The target was a CYTH domain-containing protein from Planctomycetota.

Target sequence: MKNIEFKAELRNIGLARSICLVMDARSMGVLLQTDEYVRVPEGRLKRRVERNEDTGTIREEWIWYDRADRTNARVSRWTSLDETQVAVRWPSLDRKISNIIIKRRELWRAGNVRVHLDAVAGLGNFLDMEGIVGIGDDPAATRLRVGTLIGKFRPALGEPVSGSYADL

Starting minibinder sequence: MKTYKDLTPEQQKKYLELKKEGEEYFKKHPEQKEYFELFKAALIGYILGDKEGFEYFKKFLEENK

In silico complex, binder last:
Amino acid sequence: MKNIEFKAELRNIGLARSICLVMDARSMGVLLQTDEYVRVPEGRLKRRVERNEDTGTIREEWIWYDRADRTNARVSRWTSLDETQVAVRWPSLDRKISNIIIKRRELWRAGNVRVHLDAVAGLGNFLDMEGIVGIGDDPAATRLRVGTLIGKFRPALGEPVSGSYADL
Amino acid sequence: MKTYKDLTPEQQKKYLELKKEGEEYFKKHPEQKEYFELFKAALIGYILGDKEGFEYFKKFLEENK
């Protein structure tokens, strides 16, 4: 999966929520996510346990995540893996947990753009925006849409963030 | 999300007083009128205890005239 990603500190998460409401974004619920990172030669590998606070549903998955090359700013690649796929891809994987990130994620959608309002334990509040480039989506149009939405969030934004929460 | 009608009568009175000040501000700053809806939403938050969010928003308006 390829996404157009933007991440920044939030000066106030409540104001960001008000912005979501004013732009008529759709609230998709609240997720409590625990991400346990495991070292791999390239990219990042994490096991996510996720509880949907509205339904009580629990999901578990491995996520391999790699930030896109320097020719496509802010492009990121990710994939969901089951245990068999992890074992095949990394047959000698040391599963020692290198870092744990716990966050409460408010999920909002504006078209093909996911807007995450994240309260990250020990780190603060963040906007994590992902323009999803699926079948029928134009990457250039998605990048422009992400840029437009970033502009709408200006009243609530602090400094941009270039890394994952695990690098902070 | 909370709206005006979810406020107590005392909170509604406070909201209306501050909304009136906002209306006067946006009359003087019509180039910023796109932010009036956000102003009203942020003001509800202020009344309900999120004073920091509203103060950040006011500072943003001042700095971006």

All structures and outcomes were computed rather than measured, with each effect judged by comparing predicted interfaces.

Trial 1 made the replacements A41D, Y56F and N64H in the starting binder, which served as the working design. A41 in helix 2 had grazed target S18 and V22, while in helix 3, Y56 had rested against target R11 and N64 had hydrogen-bonded to target R154. The variant ranked far worse and could not be placed reliably on the target. A charge beside the nonpolar V22 or a lost hydrogen bond may have contributed.

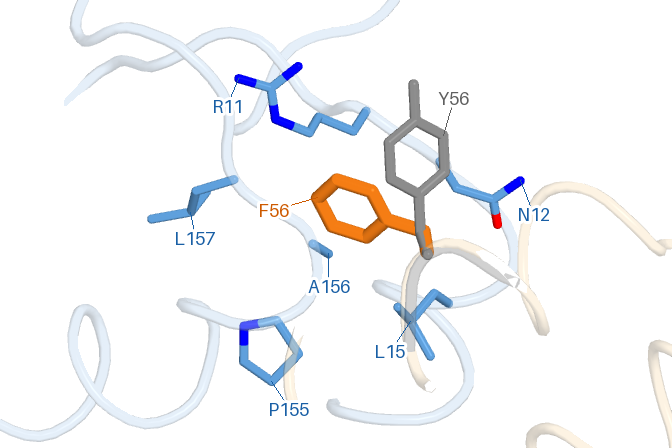
Y56F is overlaid on the starting pose near target R11, N12, L15 and P155, with the old side chain gray, the new one orange and target residues blue. These views use one predicted model apiece and draw its polar contacts as dashes; the text follows the consensus of the predictions, so the two can differ.

Trial 2 combined Y35R in helix 2 with E52Q and F60Y in helix 3. Y35 and E52 had made marginal contact with target P155 and N12, respectively, and F60 had packed against target R154 and P155. Computed binding went down sharply. No dependable pose emerged, so repulsion between the new arginine and target R154 remained only one possible cause.

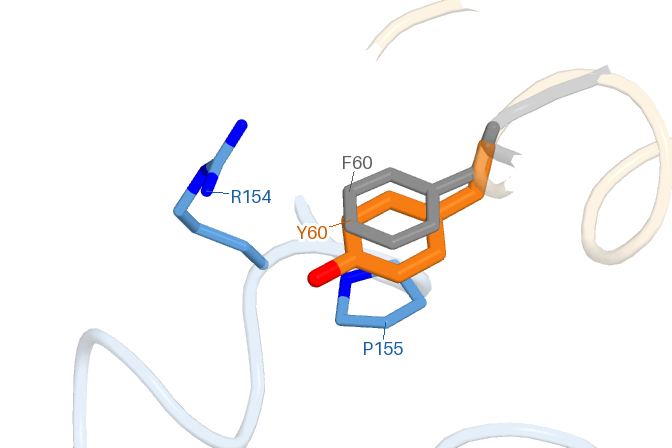
F60Y is overlaid on the starting pose beside target R154 and P155.

Trial 3 introduced L38F, D50L and F60A. L38 in helix 2 had nestled among target L15, S18, I19 and P155, the loop residue D50 had hydrogen-bonded to target N12, and F60 had covered target R154 and P155. The modelled interaction became much weaker, and its geometry was uncertain. Leucine could not supply the aspartate's side-chain hydrogen bond, and alanine removed an entire ring, so either loss could have mattered.

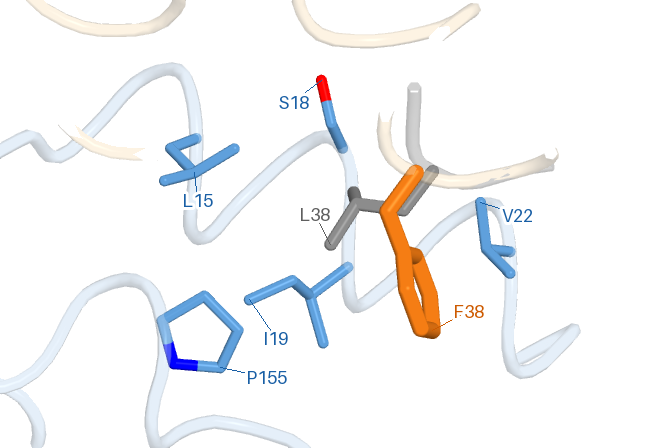
L38F is overlaid on the starting pose among target L15, S18, I19, V22 and P155.

Trial 4 tested M1S, Y56F and F60M. The binder's N-terminal M1 had leaned on target L21, Y56 on target R11, and F60 on target R154 and P155. The set was expected to reduce affinity greatly, and the starting sequence remained the working design. New contacts could not be assigned, although less packing at either end of the binder was a plausible reason.

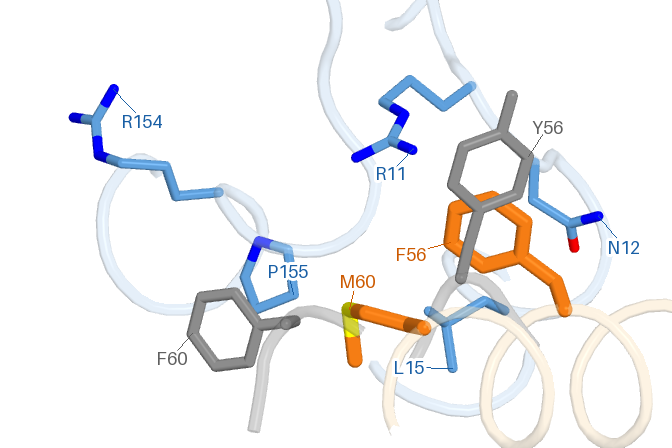
Y56F and F60M are shown with target R11, N12, L15, R154 and P155.

Trial 5 brought together L38F, D50E and F60W. L38 had contacted target L15, S18, I19 and P155, D50 had bonded to target N12, and F60 had lain against target R154 and P155. Computed binding went up, and all three replacements entered the working design.

In a shifted pose, F38 packed against target K152 and P155, and W60 also met P155. E50 lay against target G14 and R17 and formed a salt bridge with the arginine. Target R154 gained a salt bridge from binder E34 and a hydrogen bond from binder Y35 while losing its bond to binder N64, and target V22 exchanged binder E37 for A41. The longer acid probably reached R17 more easily, and aromatic faces generally suit a proline ring. No single replacement could be credited, however, and L38F had fared very differently with other partners in trial 3.

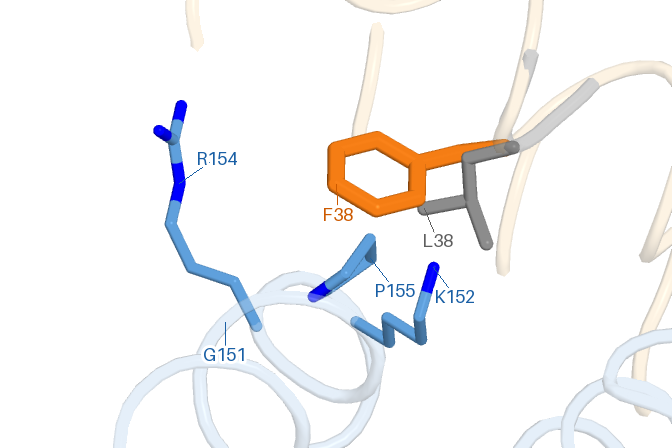
L38F is shown near target G151, K152, R154 and P155, with the old binder overlaid on the new pose.

Trial 6 applied K2R, A41S and F57Y to this working design. K2 in the N-terminal loop had brushed target L21 and V22, A41 had packed against V22, and F57 in helix 3 had contacted target L15 and P155. The variant ranked much worse, with no trustworthy pose. The hydroxyls added at binder positions 41 and 57 may have been poorly suited to those nonpolar contacts.

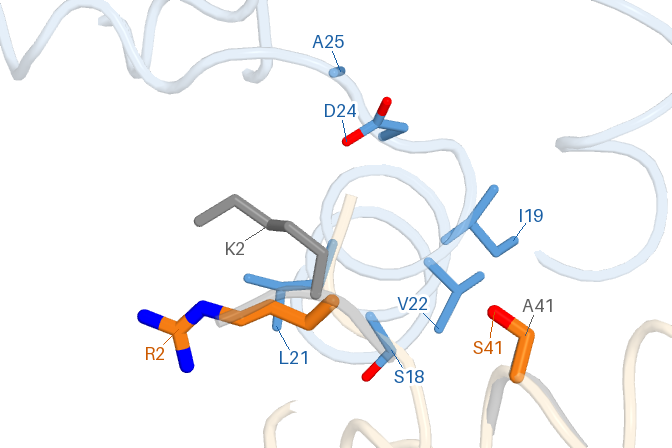
K2R and A41S are overlaid on the earlier pose near target S18, I19, L21 and V22.

Trial 7 comprised Y35G, E50S and F57H. Y35 had hydrogen-bonded to target R154, E50 had touched target G14 and paired with R17, and F57 had rested on target L15 and P155. Together they were expected to hurt substantially. The binder's placement was unresolved, but the replacements removed two polar partners of the target's arginines, and glycine may also have loosened helix 2.

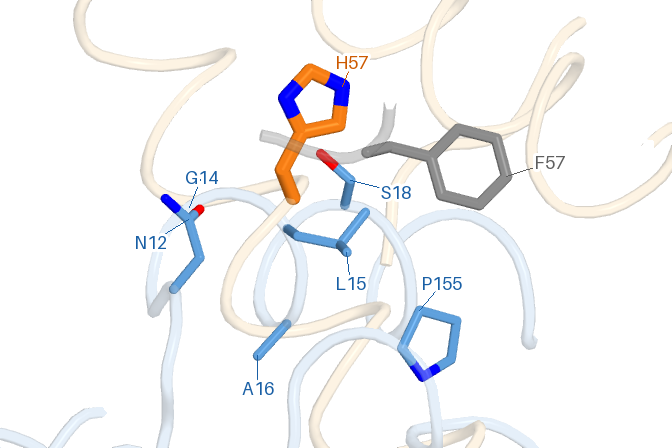
F57H is overlaid on the earlier pose near target N12, L15, S18 and P155.

Trial 8 made the single replacement Y56V. In the working design, Y56 had packed against target R11, N12 and L15 and hydrogen-bonded to the backbone of target P155. The modelled interaction weakened greatly, leaving no reliable pose. Valine presumably could not span the same surface, and it had no hydroxyl to offer the target backbone.

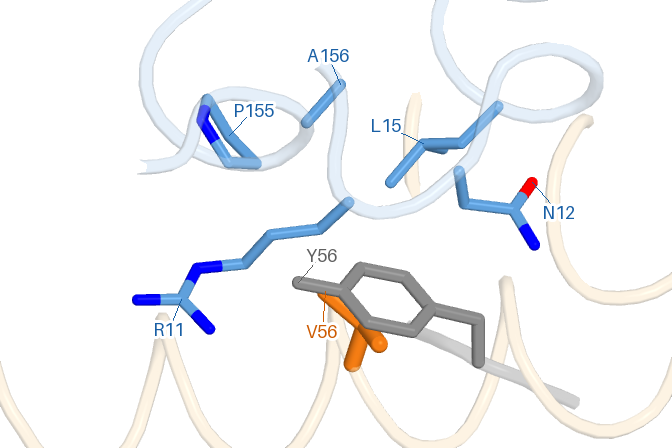
Y56V is shown with target R11, N12, L15, P155 and A156.

Trial 9 tested E52P alone, at a helix 3 position that had only skimmed target N12. Computed binding fell steeply, and the complex could not be modelled with confidence. So slight a contact did not explain the result. Proline lacks a backbone amide hydrogen and restricts the chain, so it may have disturbed the helix that carried binder Y56, F57 and W60.

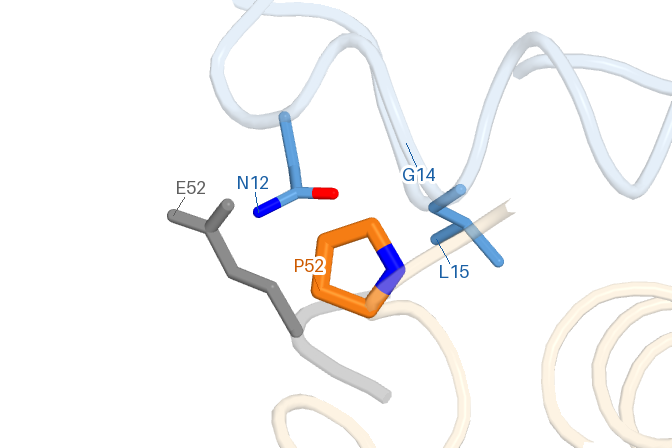
E52P is overlaid on the earlier pose beside target N12, G14 and L15.

Trial 10 combined Y35E, E50N and W60F. Y35 had bonded to target R154, E50 had contacted target G14 and formed the salt bridge to R17, and W60 had covered target P155. This design ranked far below the working design.

E35 formed a salt bridge with target R154, N50 packed against target G14 and hydrogen-bonded to its backbone and to S18, and F60 stayed on target P155. Binder M1 and A41 also gained contacts with target M23 and I19, respectively. These additions did not account for the outcome, which may instead have reflected the lost R17 salt bridge or the smaller ring at position 60.

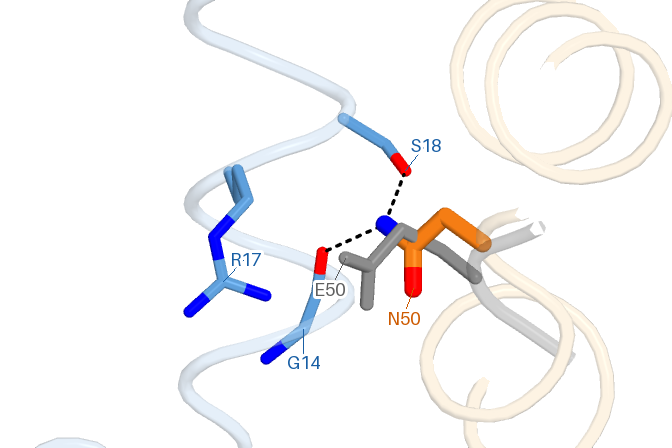
E50N is shown with target G14, R17 and S18.

Trial 11 introduced K2L, F38Y and F57L. K2 had lightly touched target L21 and V22, F38 had sat against target K152 and P155, and F57 against target L15 and P155. A large loss of affinity was predicted.

The pose moved, with Y38 now on target I19 and V22, L57 retaining only target L15, and L2 making no consistent contact. Binder Y35 gained target P155 and binder A41 moved from target V22 to S18, but binder E34 lost its salt bridge to R154 and binder I44 left V22. The departure of two rings from target P155 was a possible cause.

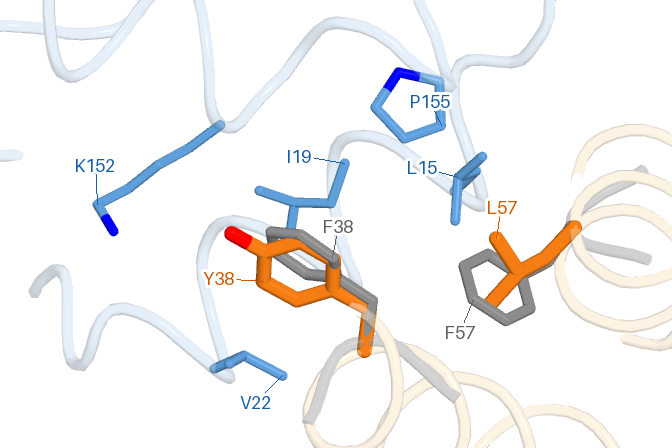
F38Y and F57L are shown near target L15, I19, V22, K152 and P155, with the old binder overlaid on the new pose.

Trial 12 made A42S, E50L and F57W. A42 in helix 2 had been just within reach of target L15 and S18, E50 had engaged target G14 and R17, and F57 had contacted target L15 and P155. The modelled interaction was much weaker and had no well-defined arrangement. Leucine could not pair with R17, and tryptophan may have been too bulky at position 57.

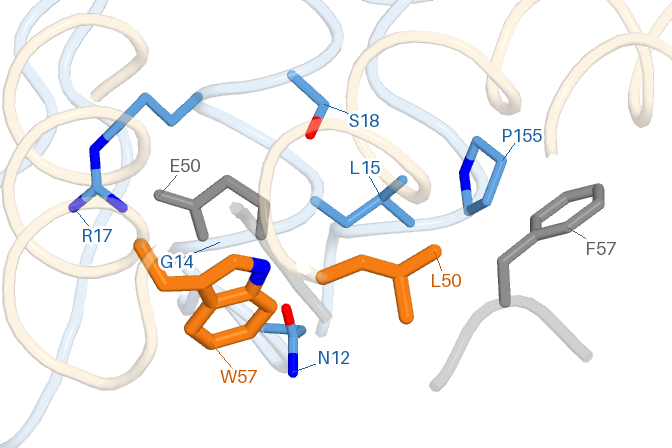
E50L and F57W are overlaid on the earlier pose near target G14, L15, R17 and P155.

Trial 13 made the single replacement I44L in helix 2, where isoleucine had packed against target V22. The variant ranked better and became the working design. L44 kept the V22 contact, and binder M1 gained one with target M23. The contacts changed too little to settle the reason, but leucine may have fitted the valine better or steadied the helix, a conformation it favors more than isoleucine does.

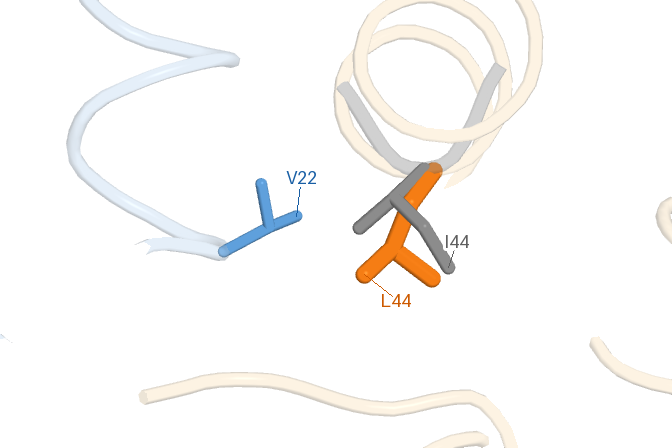
I44L is shown beside target V22.

Trial 14 tested L44F, E50R and E52Y. L44 had rested on target V22, E50 had paired with target R17, and E52 had grazed target N12. Computed binding dropped markedly, and no credible pose was obtained. Reversing the charge opposite R17 probably replaced attraction with repulsion, although the two added rings could also have interfered.

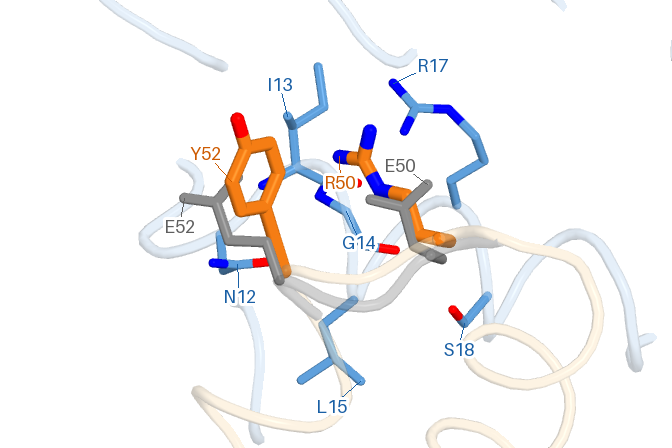
E50R and E52Y are overlaid on the earlier pose near target N12, G14, R17 and S18.

Trial 15 combined K2P with A42E and L48A in helix 2. K2 had packed against target L21 and shared a backbone-to-backbone hydrogen bond with it. A42 had made glancing contact with target L15 and S18, as had L48 with target L21. The replacements were expected to hurt greatly, and the new contacts were uncertain. Proline may have disrupted the backbone bond, or glutamate may have crowded a charge against target L15.

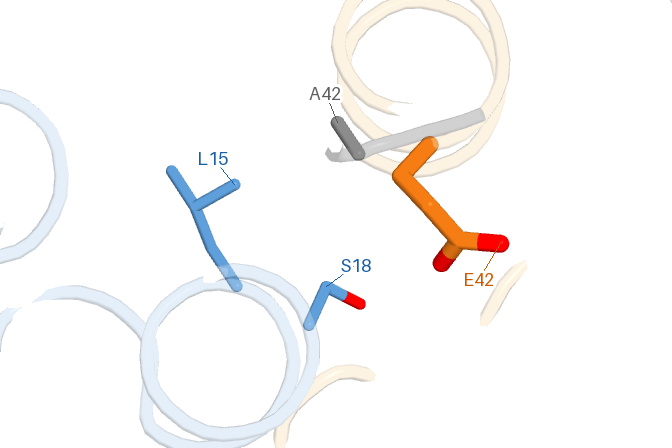
A42E is shown with target L15 and S18.

Trial 16 introduced K2G, E34D and Y56L. K2 had held target L21, E34 in helix 2 had formed a salt bridge with target R154, and Y56 had contacted target R11, N12, L15 and the P155 backbone. The design ranked far worse and lacked a dependable pose. Loss of the tyrosine was a likely contributor, given trial 8, though the shorter acid and flexible glycine could not be excluded.

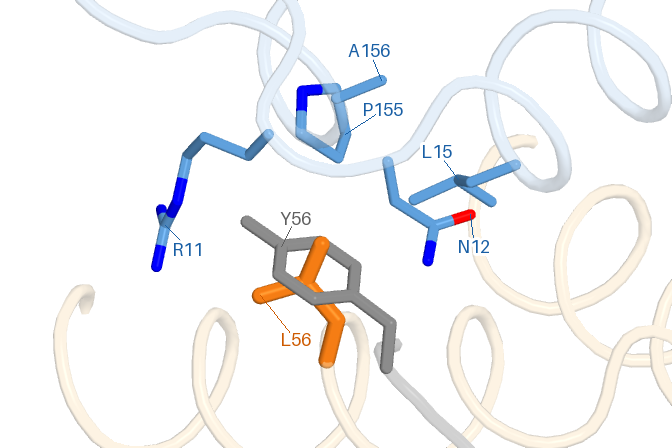
Y56L is shown with target R11, N12, L15, P155 and A156.

Trial 17 made A41D, G45L and E50D. A41 had lightly touched target S18 and V22, G45 in helix 2 had skimmed S18, and E50 had paired with target R17. The modelled interaction became far weaker.

In an altered pose, D41 packed against target V22 and L45 against target S18 and L21, while D50 only brushed those last two residues. Binder F38 gained target L15, I19 and V22, but binder M1 lost target M23 and binder K2 lost its hold on L21. The shorter acid probably could not reach R17, and the added bulk at position 45 may have displaced the helix.

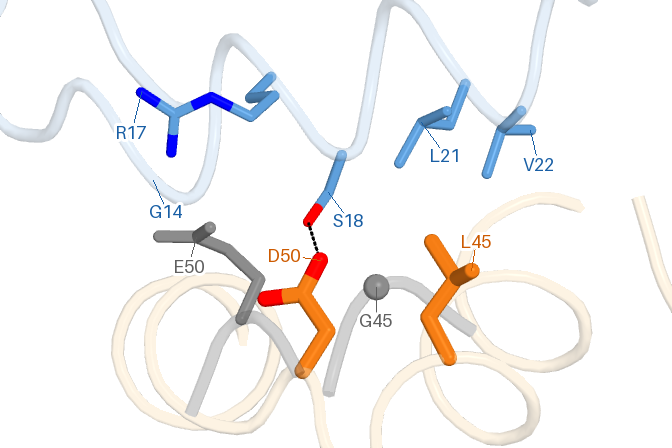
E50D and G45L are shown with target G14, R17, S18, L21 and V22.

The best design overall came from trial 13 and carried L38F, I44L, D50E and F60W. It ranked far better than the start, and its interface was predicted with confidence.

Final sequence: MKTYKDLTPEQQKKYLELKKEGEEYFKKHPEQKEYFEFFKAALLGYILGEKEGFEYFKKWLEENK

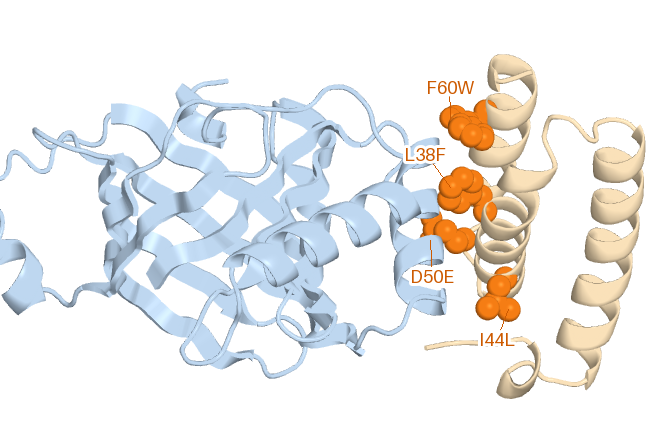
The final complex is shown with the target pale blue, the binder pale orange and the side chains that differ from the start as orange spheres.

The predictions favored a binder that surrounded target P155 with aromatic side chains. Binder F38, F57 and W60 all packed against it, with F38 also reaching target K152 and F57 reaching target L15. Binder Y56 bonded to the proline's backbone while covering target R11, N12 and L15. Polar partners met the target's arginines, with binder E50 at R17 and binder E34 and Y35 at R154. Leucine was preferred to isoleucine at binder position 44, against target V22, and binder M1 and K2 lay along target L21 to D24 through packing and a backbone hydrogen bond.

The clearest replacements to avoid were valine at binder position 56 and proline at 52, each tested alone. Less directly, the combined replacements argued against giving up glutamate at 50, changing the rings at 38, 57 or 60, and adding polarity or bulk at the small helix 2 residues A41, A42 and G45.